Student: The target is a hydrogenase from Chloroflexota, possibly just one domain of it.

Target sequence: MSKEVATDFLIIGYGNPLRHDDGAGPRVAEIVASWRLPNVRAISAHQLTPELTDALASAEVVIFVDARRTDPHAQPPADVTFTAIGAAEDRAGAADTHTSDPRRLLALTQRLYGRCPQAWLVSVPGVDFDFGESLSERARQGVEVALRRIRLLFTSR

Starting binder: SKEEEKLEKKIEKLAKRAVKIGEKQGESVEEAIKYAIDTARLFFSFMGGYSDEEEERIIKKVEKKLEKYRKERR

The two are predicted to dock like this:
Amino acid sequence: MSKEVATDFLIIGYGNPLRHDDGAGPRVAEIVASWRLPNVRAISAHQLTPELTDALASAEVVIFVDARRTDPHAQPPADVTFTAIGAAEDRAGAADTHTSDPRRLLALTQRLYGRCPQAWLVSVPGVDFDFGESLSERARQGVEVALRRIRLLFTSR
Amino acid sequence: SKEEEKLEKKIEKLAKRAVKIGEKQGESVEEAIKYAIDTARLFFSFMGGYSDEEEERIIKKVEKKLEKYRKERR
């Protein structure tokens, strides 16, 4: 019954690319996919869904990437955050919907496969969530920070 | 409806998988069924467009099918 681990790193970037900075996660995933690294898999999604549990169960490490709303005038400016996360069936913090909580998805994976990967959440600060496809300068810079940290994780462990 | 029937079958498949996981963890059949029902409820937390009444109806049908599974074991 145990799912065999087949992927060292799984990147799941999620958000709505038609809402400016909410596309930061999918953008990170697209770029990681373009690196074509062995044993690395990247998935872009609008939201987290149960179909992702199969990929999660096959991975040793998952990195979830999303965007969060931040104050464009904050002092100091908001930074990309890198947080170790685990399976949890209760929502934590100010998450808006059940369908986009990586902790709950990890819990579902554990329940369906008897395991889940070691997990990180990378949260890119965003300042513009209106309709549109381009990333703000703040979100673009956050995507670059996220990519540098993710690449270091792949090579340094 | 046809959509509800498809969802019911998906939930049943997930629930049966969860029963097997619960049993591998040393759970009794009764505990494994509860584990499976809790798993199905967690799955529903990712679904939109279903009322609490629709969710409960599907869960009850799946639970009834798992009760048959229970009767086939000792």

Tutor: All structures and binding effects here are computed, and only experiments could confirm them.

Student: The binder's I21, in its first helix, rests against the target's Y113 and G114. Weaker or stronger: the binder with I21F?

Tutor: Weaker, by prediction. F21 leaves those residues and only grazes the target's R111. The binder's Y35 gains a hydrogen bond to the R111 backbone, but its F43 loses the target's L108. The ring may be too bulky here, nudging the interface out of place.

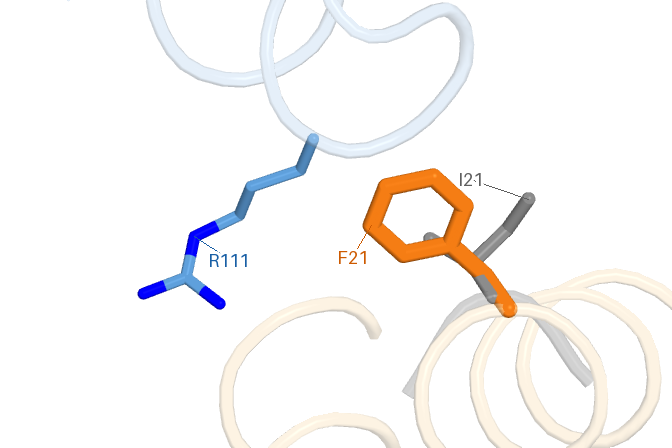
I21F near the target's R111, with the old binder laid onto the new pose; old side chains are gray, new ones orange and target residues blue. Dashes in these pictures mark polar contacts in a single prediction; only those that persist from model to model count as bonds in the text.

Student: In the binder's second helix, Y35 lies against the target's R111 and hydrogen-bonds to it through its own backbone, while F43 touches the target's P50 and L108. Does Y35W+F43L make this binder stickier?

Tutor: No, far less sticky in the prediction, with no reliable placement on the target. One ring grows and another disappears, and either change could spoil the fit.

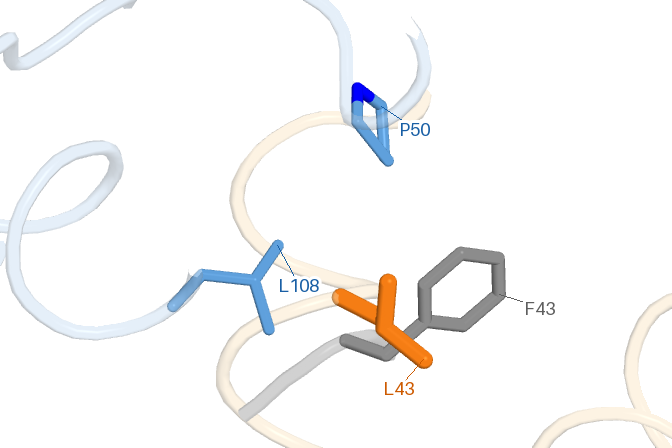
F43L with the target's P50 and L108.

Student: The binder's F46 sits near F43, contacting the target's P50, R104, L105 and L108. After F43I+F46H, does it bind more or less avidly?

Tutor: Much less avidly, the modelling suggests, and its position becomes uncertain. This largely nonpolar patch probably suits broad, greasy rings better than a smaller isoleucine and a polar histidine, though I can't divide the blame.

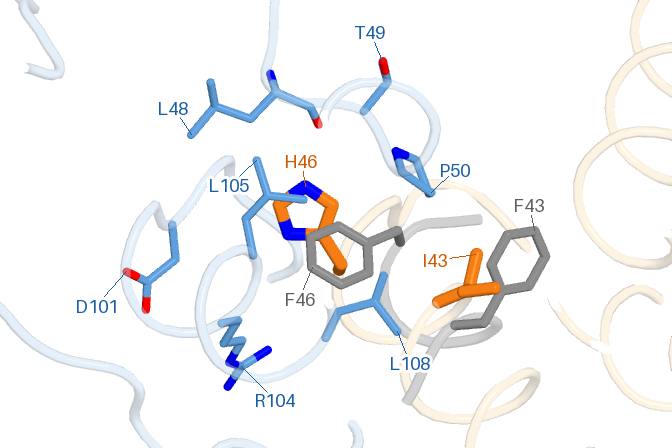
F43I+F46H with target residues including P50, R104, L105 and L108.

Student: Suppose someone swapped in Y35R alone, replacing the ring against the target's R111. Would that be an upgrade for binding?

Tutor: No, a large predicted downgrade, with no dependable pose. Arginine presumably gives up the ring's packing while putting one positive charge beside another.

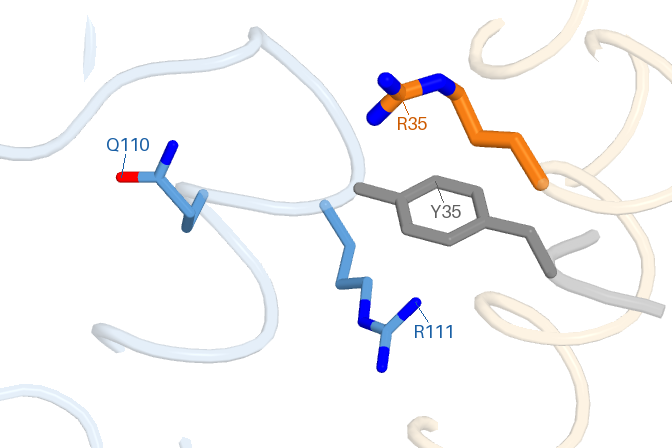
Y35R with the target's Q110 and R111.

Student: The binder's L14, in the first helix, leans on the target's L112, and I21 meets Y113 and G114. What would you expect L14M+I21Y to do to binding strength?

Tutor: Probably weaken it, and the binder can't be placed with confidence. Tyrosine may repeat phenylalanine's trouble at 21, but methionine could contribute too.

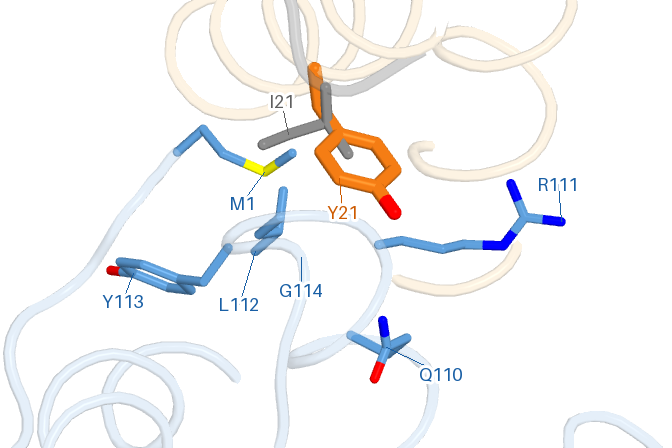
I21Y with target residues including R111, L112, Y113 and G114.

Student: Again L14 touches the target's L112, while the binder's K20, in the same helix, has no lasting target contact. Weaker or stronger: the binder with L14A+K20L?

Tutor: Predicted to be much stronger, so this mutant becomes the working design. A14 just brushes L112, and L20 makes no lasting contact, so the new contacts don't explain the gain. Alanine might relieve crowding, or leucine might steady the helix; neither edit is seen alone.

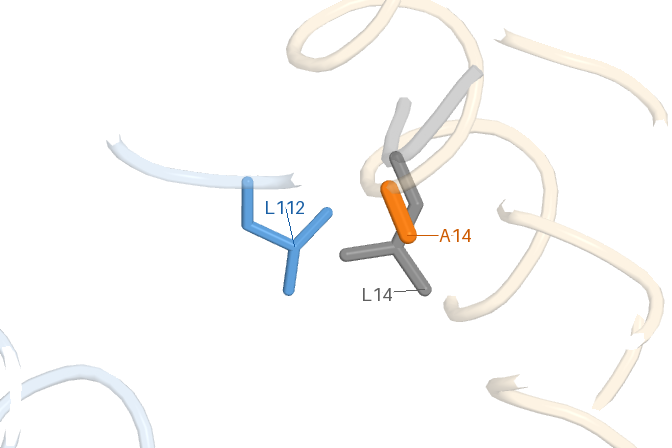
L14A beside the target's L112.

Student: Does A14G, removing the methyl group that brushes the target's L112, make the working design stickier?

Tutor: No, it is computed to be far less sticky, with no trustworthy pose. Glycine makes a backbone more flexible, so loosening the helix may matter more than losing that faint contact.

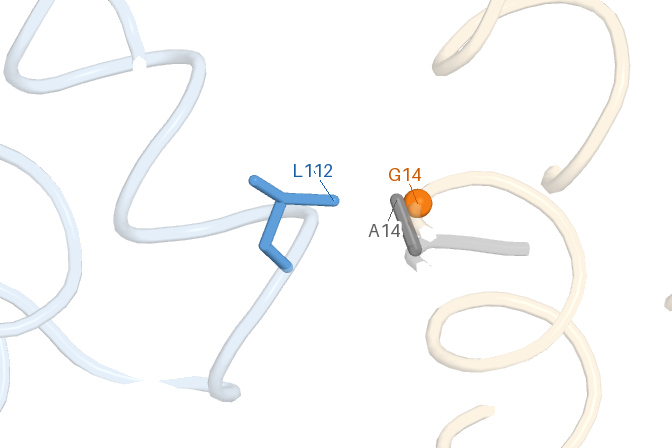
A14G beside the target's L112.

Student: The binder's R17, in the first helix, lies along the target's L112 and Y113, and its D38, in the second, skims R111. After R17Y+D38E, does it bind more or less avidly?

Tutor: Far less avidly, it seems from the prediction, and no clear pose emerges. A rigid ring may not follow the surface as arginine's flexible chain does, though the longer acid could also be responsible.

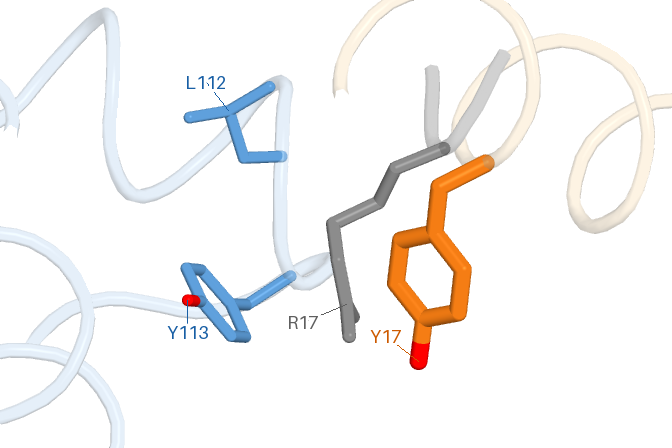
R17Y with the target's L112 and Y113, the mutant laid onto the earlier design's pose.

Student: Suppose someone swapped in Y35F, where tyrosine has its ring against the target's R111 and its backbone bonded to it. Would that be an upgrade?

Tutor: No, a large downgrade in modelled binding. F35 keeps both interactions, so the contacts don't account for it. Only the hydroxyl is missing, which suggests that it matters.

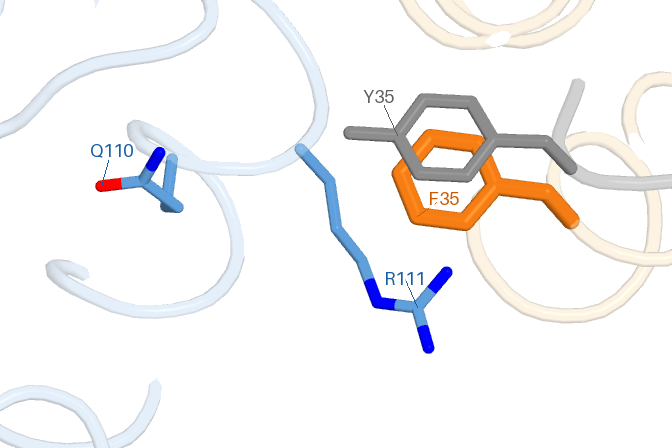
Y35F with the target's Q110 and R111.

Student: In the working design, R17 touches the target's L112 and Y113, and I21 touches those and G114. What would you expect from R17F+I21L?

Tutor: Probably much weaker binding, and the placement is unreliable. Both mutants with a ring at 17 fare badly, but each has a second edit. Here leucine's different branching might also fit poorly.

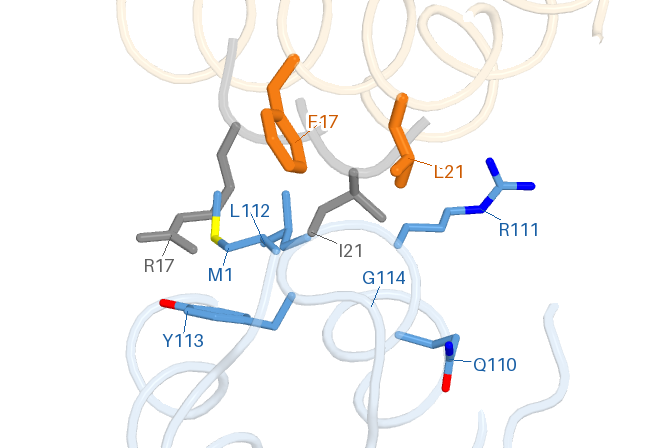
R17F+I21L with target residues including L112, Y113 and G114.

Student: The binder's D52, in its third helix, makes no consistent contact with the target. Weaker or stronger: the binder with D52E?

Tutor: Neither, as predicted. E52 also stays clear of the target and keeps the same charge, so little presumably changes. The working design retains D52.

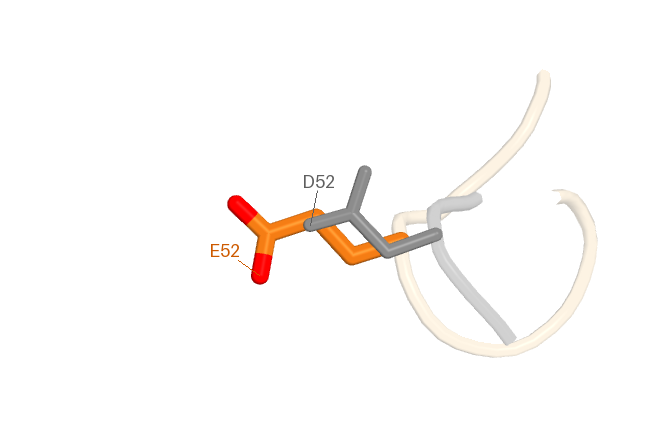
D52E, with no target residue close enough to draw.

Student: The binder's F43 rests on the target's P50 and L108. Does F43Y make it stickier?

Tutor: Yes, stickier by prediction, and Y43 joins A14 and L20 in the working design. It touches the same residues, so the contacts leave the gain unexplained. Plausibly the ring preserves the packing while the hydroxyl suits the patch's more polar edge.

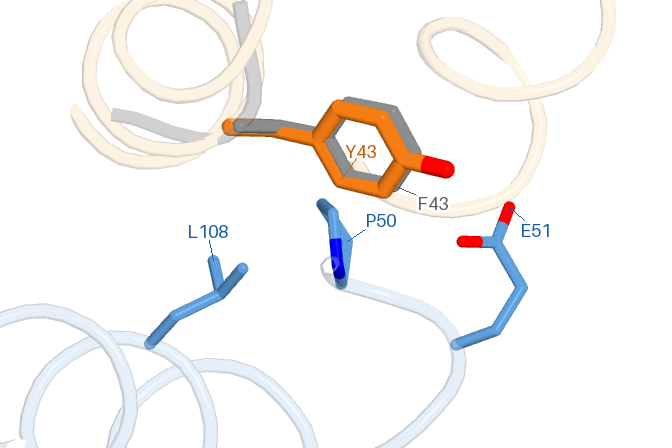
F43Y with the target's P50, E51 and L108.

Student: The binder's L42, in the second helix, reaches the target's E89, A107 and L108. After L42T, does it bind more or less avidly?

Tutor: Much less avidly, according to the prediction. T42 keeps L108 but loses E89 and A107. Threonine is probably too short and polar to fill the space, and it is less comfortable in a helix.

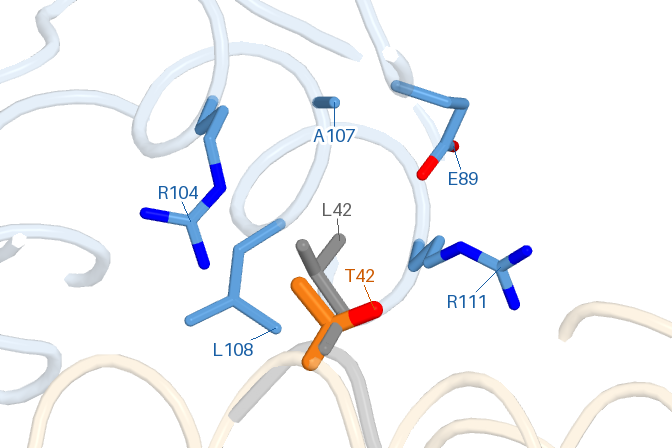
L42T with target residues including E89, A107 and L108.

Student: With Y43 in place, the binder's Y35 keeps its earlier contacts and also hydrogen-bonds to the backbone of the target's R111. Suppose someone swapped in Y35F now. Would that be an upgrade?

Tutor: No, a predicted downgrade. F35 retains the packing and the bond from its own backbone, but the bond to R111's backbone goes, and the binder's T39 loses the target's L112. That fits a useful hydroxyl, although this bond can't be the whole explanation, since the earlier Y35F suffers with no such bond to lose.

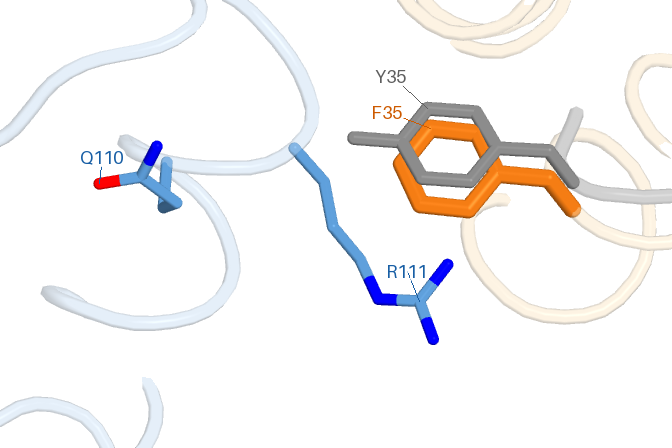
Y35F in the Y43 design, with the target's Q110 and R111.

Student: The binder's I21 still meets the target's L112, Y113 and G114. What would you expect I21V to do to binding, if anything?

Tutor: Probably nothing much, so I21 stays. V21 touches only Y113, yet the predicted binding holds. Given the losses with rings here, a compact, branched shape may count for more than reaching every neighbour.

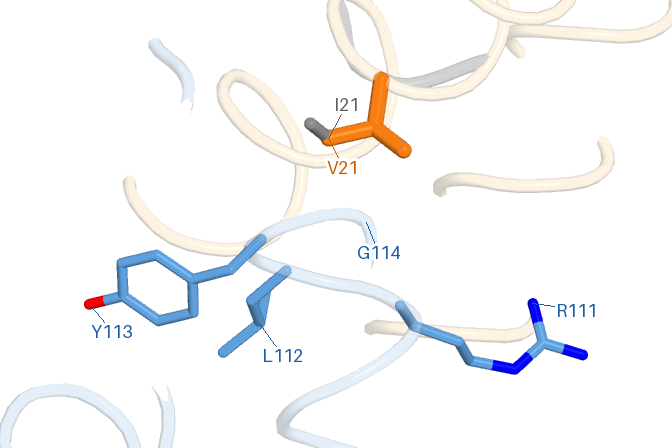
I21V with the target's R111, L112, Y113 and G114.

Student: The binder's S51 sits in a loop with no persistent target contact. Weaker or stronger: the binder with S51T?

Tutor: Neither, in the computed comparison, and S51 is kept. T51 doesn't engage the target either, so its extra methyl likely has little to affect.

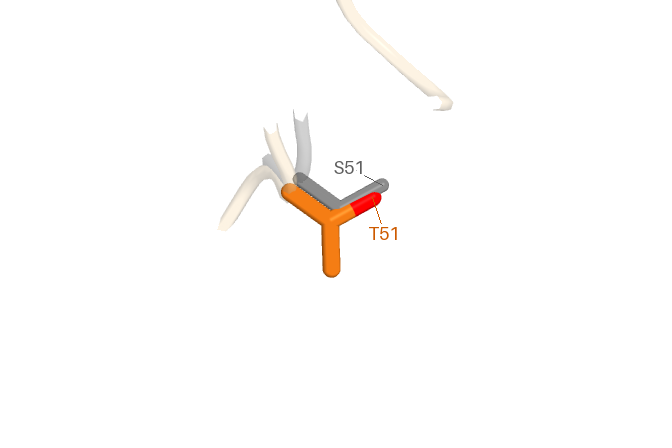
S51T, with no target residue close enough to draw.

Student: The binder's K6, in the first helix, has no regular target contact. Its T39, in the second, hydrogen-bonds to the target's R111 and nestles against R111 and L112. Does K6E+T39L make it stickier?

Tutor: No, far less sticky by prediction, with no convincing pose. Leucine can't make threonine's side-chain hydrogen bond and may crowd the site, but the charge reversal at 6 can't be ruled out.

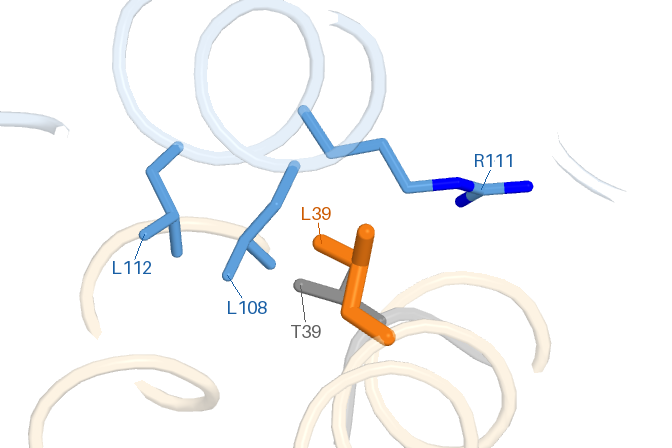
T39L with the target's L108, R111 and L112, the mutant laid onto the earlier design's pose.

Student: Which design comes out best overall?

Tutor: The one carrying L14A+K20L+F43Y. It is predicted to bind far better than the start, with a confidently modelled interface.

Final binder: SKEEEKLEKKIEKAAKRAVLIGEKQGESVEEAIKYAIDTARLYFSFMGGYSDEEEERIIKKVEKKLEKYRKERR

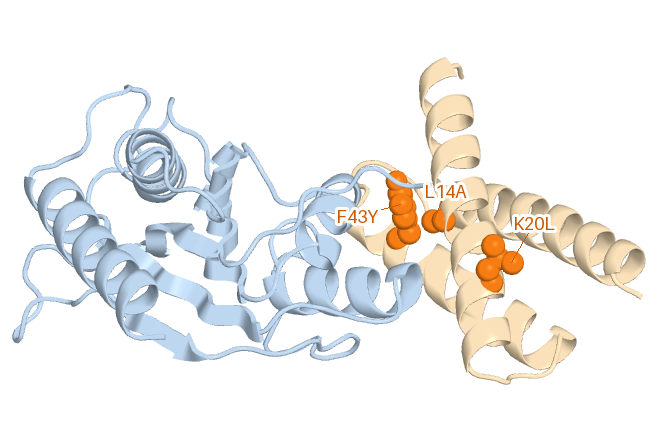
The final complex, with the target pale blue, the binder pale orange and side chains that differ from the start as orange spheres.

Student: So what does this target want from a binder?

Tutor: The predictions favor nonpolar packing around the target's P50, L108 and L112, together with hydrogen bonds to its R111. On the binder's second helix, that means tyrosine at 35, small polar threonine at 39, leucine at 42, and rings at 43 and 46, with tyrosine preferred at 43. On the first helix, they favor isoleucine or valine at 21, flexible arginine at 17, and alanine at 14 paired with leucine at 20. The support for 17, 39 and 46 comes only from contacts and paired edits.

In the final model, the binder's K10 also forms a salt bridge with the target's E51, S45 hydrogen-bonds to R104, and M47 touches P50, though no mutant tests these. R17 bonds to the backbone of the target's L112 as well.

The predictions argue against glycine at 14, rings at 21, phenylalanine or arginine at 35, and threonine at 42. Conservative edits at 51 and 52, away from the target, are expected to make little difference.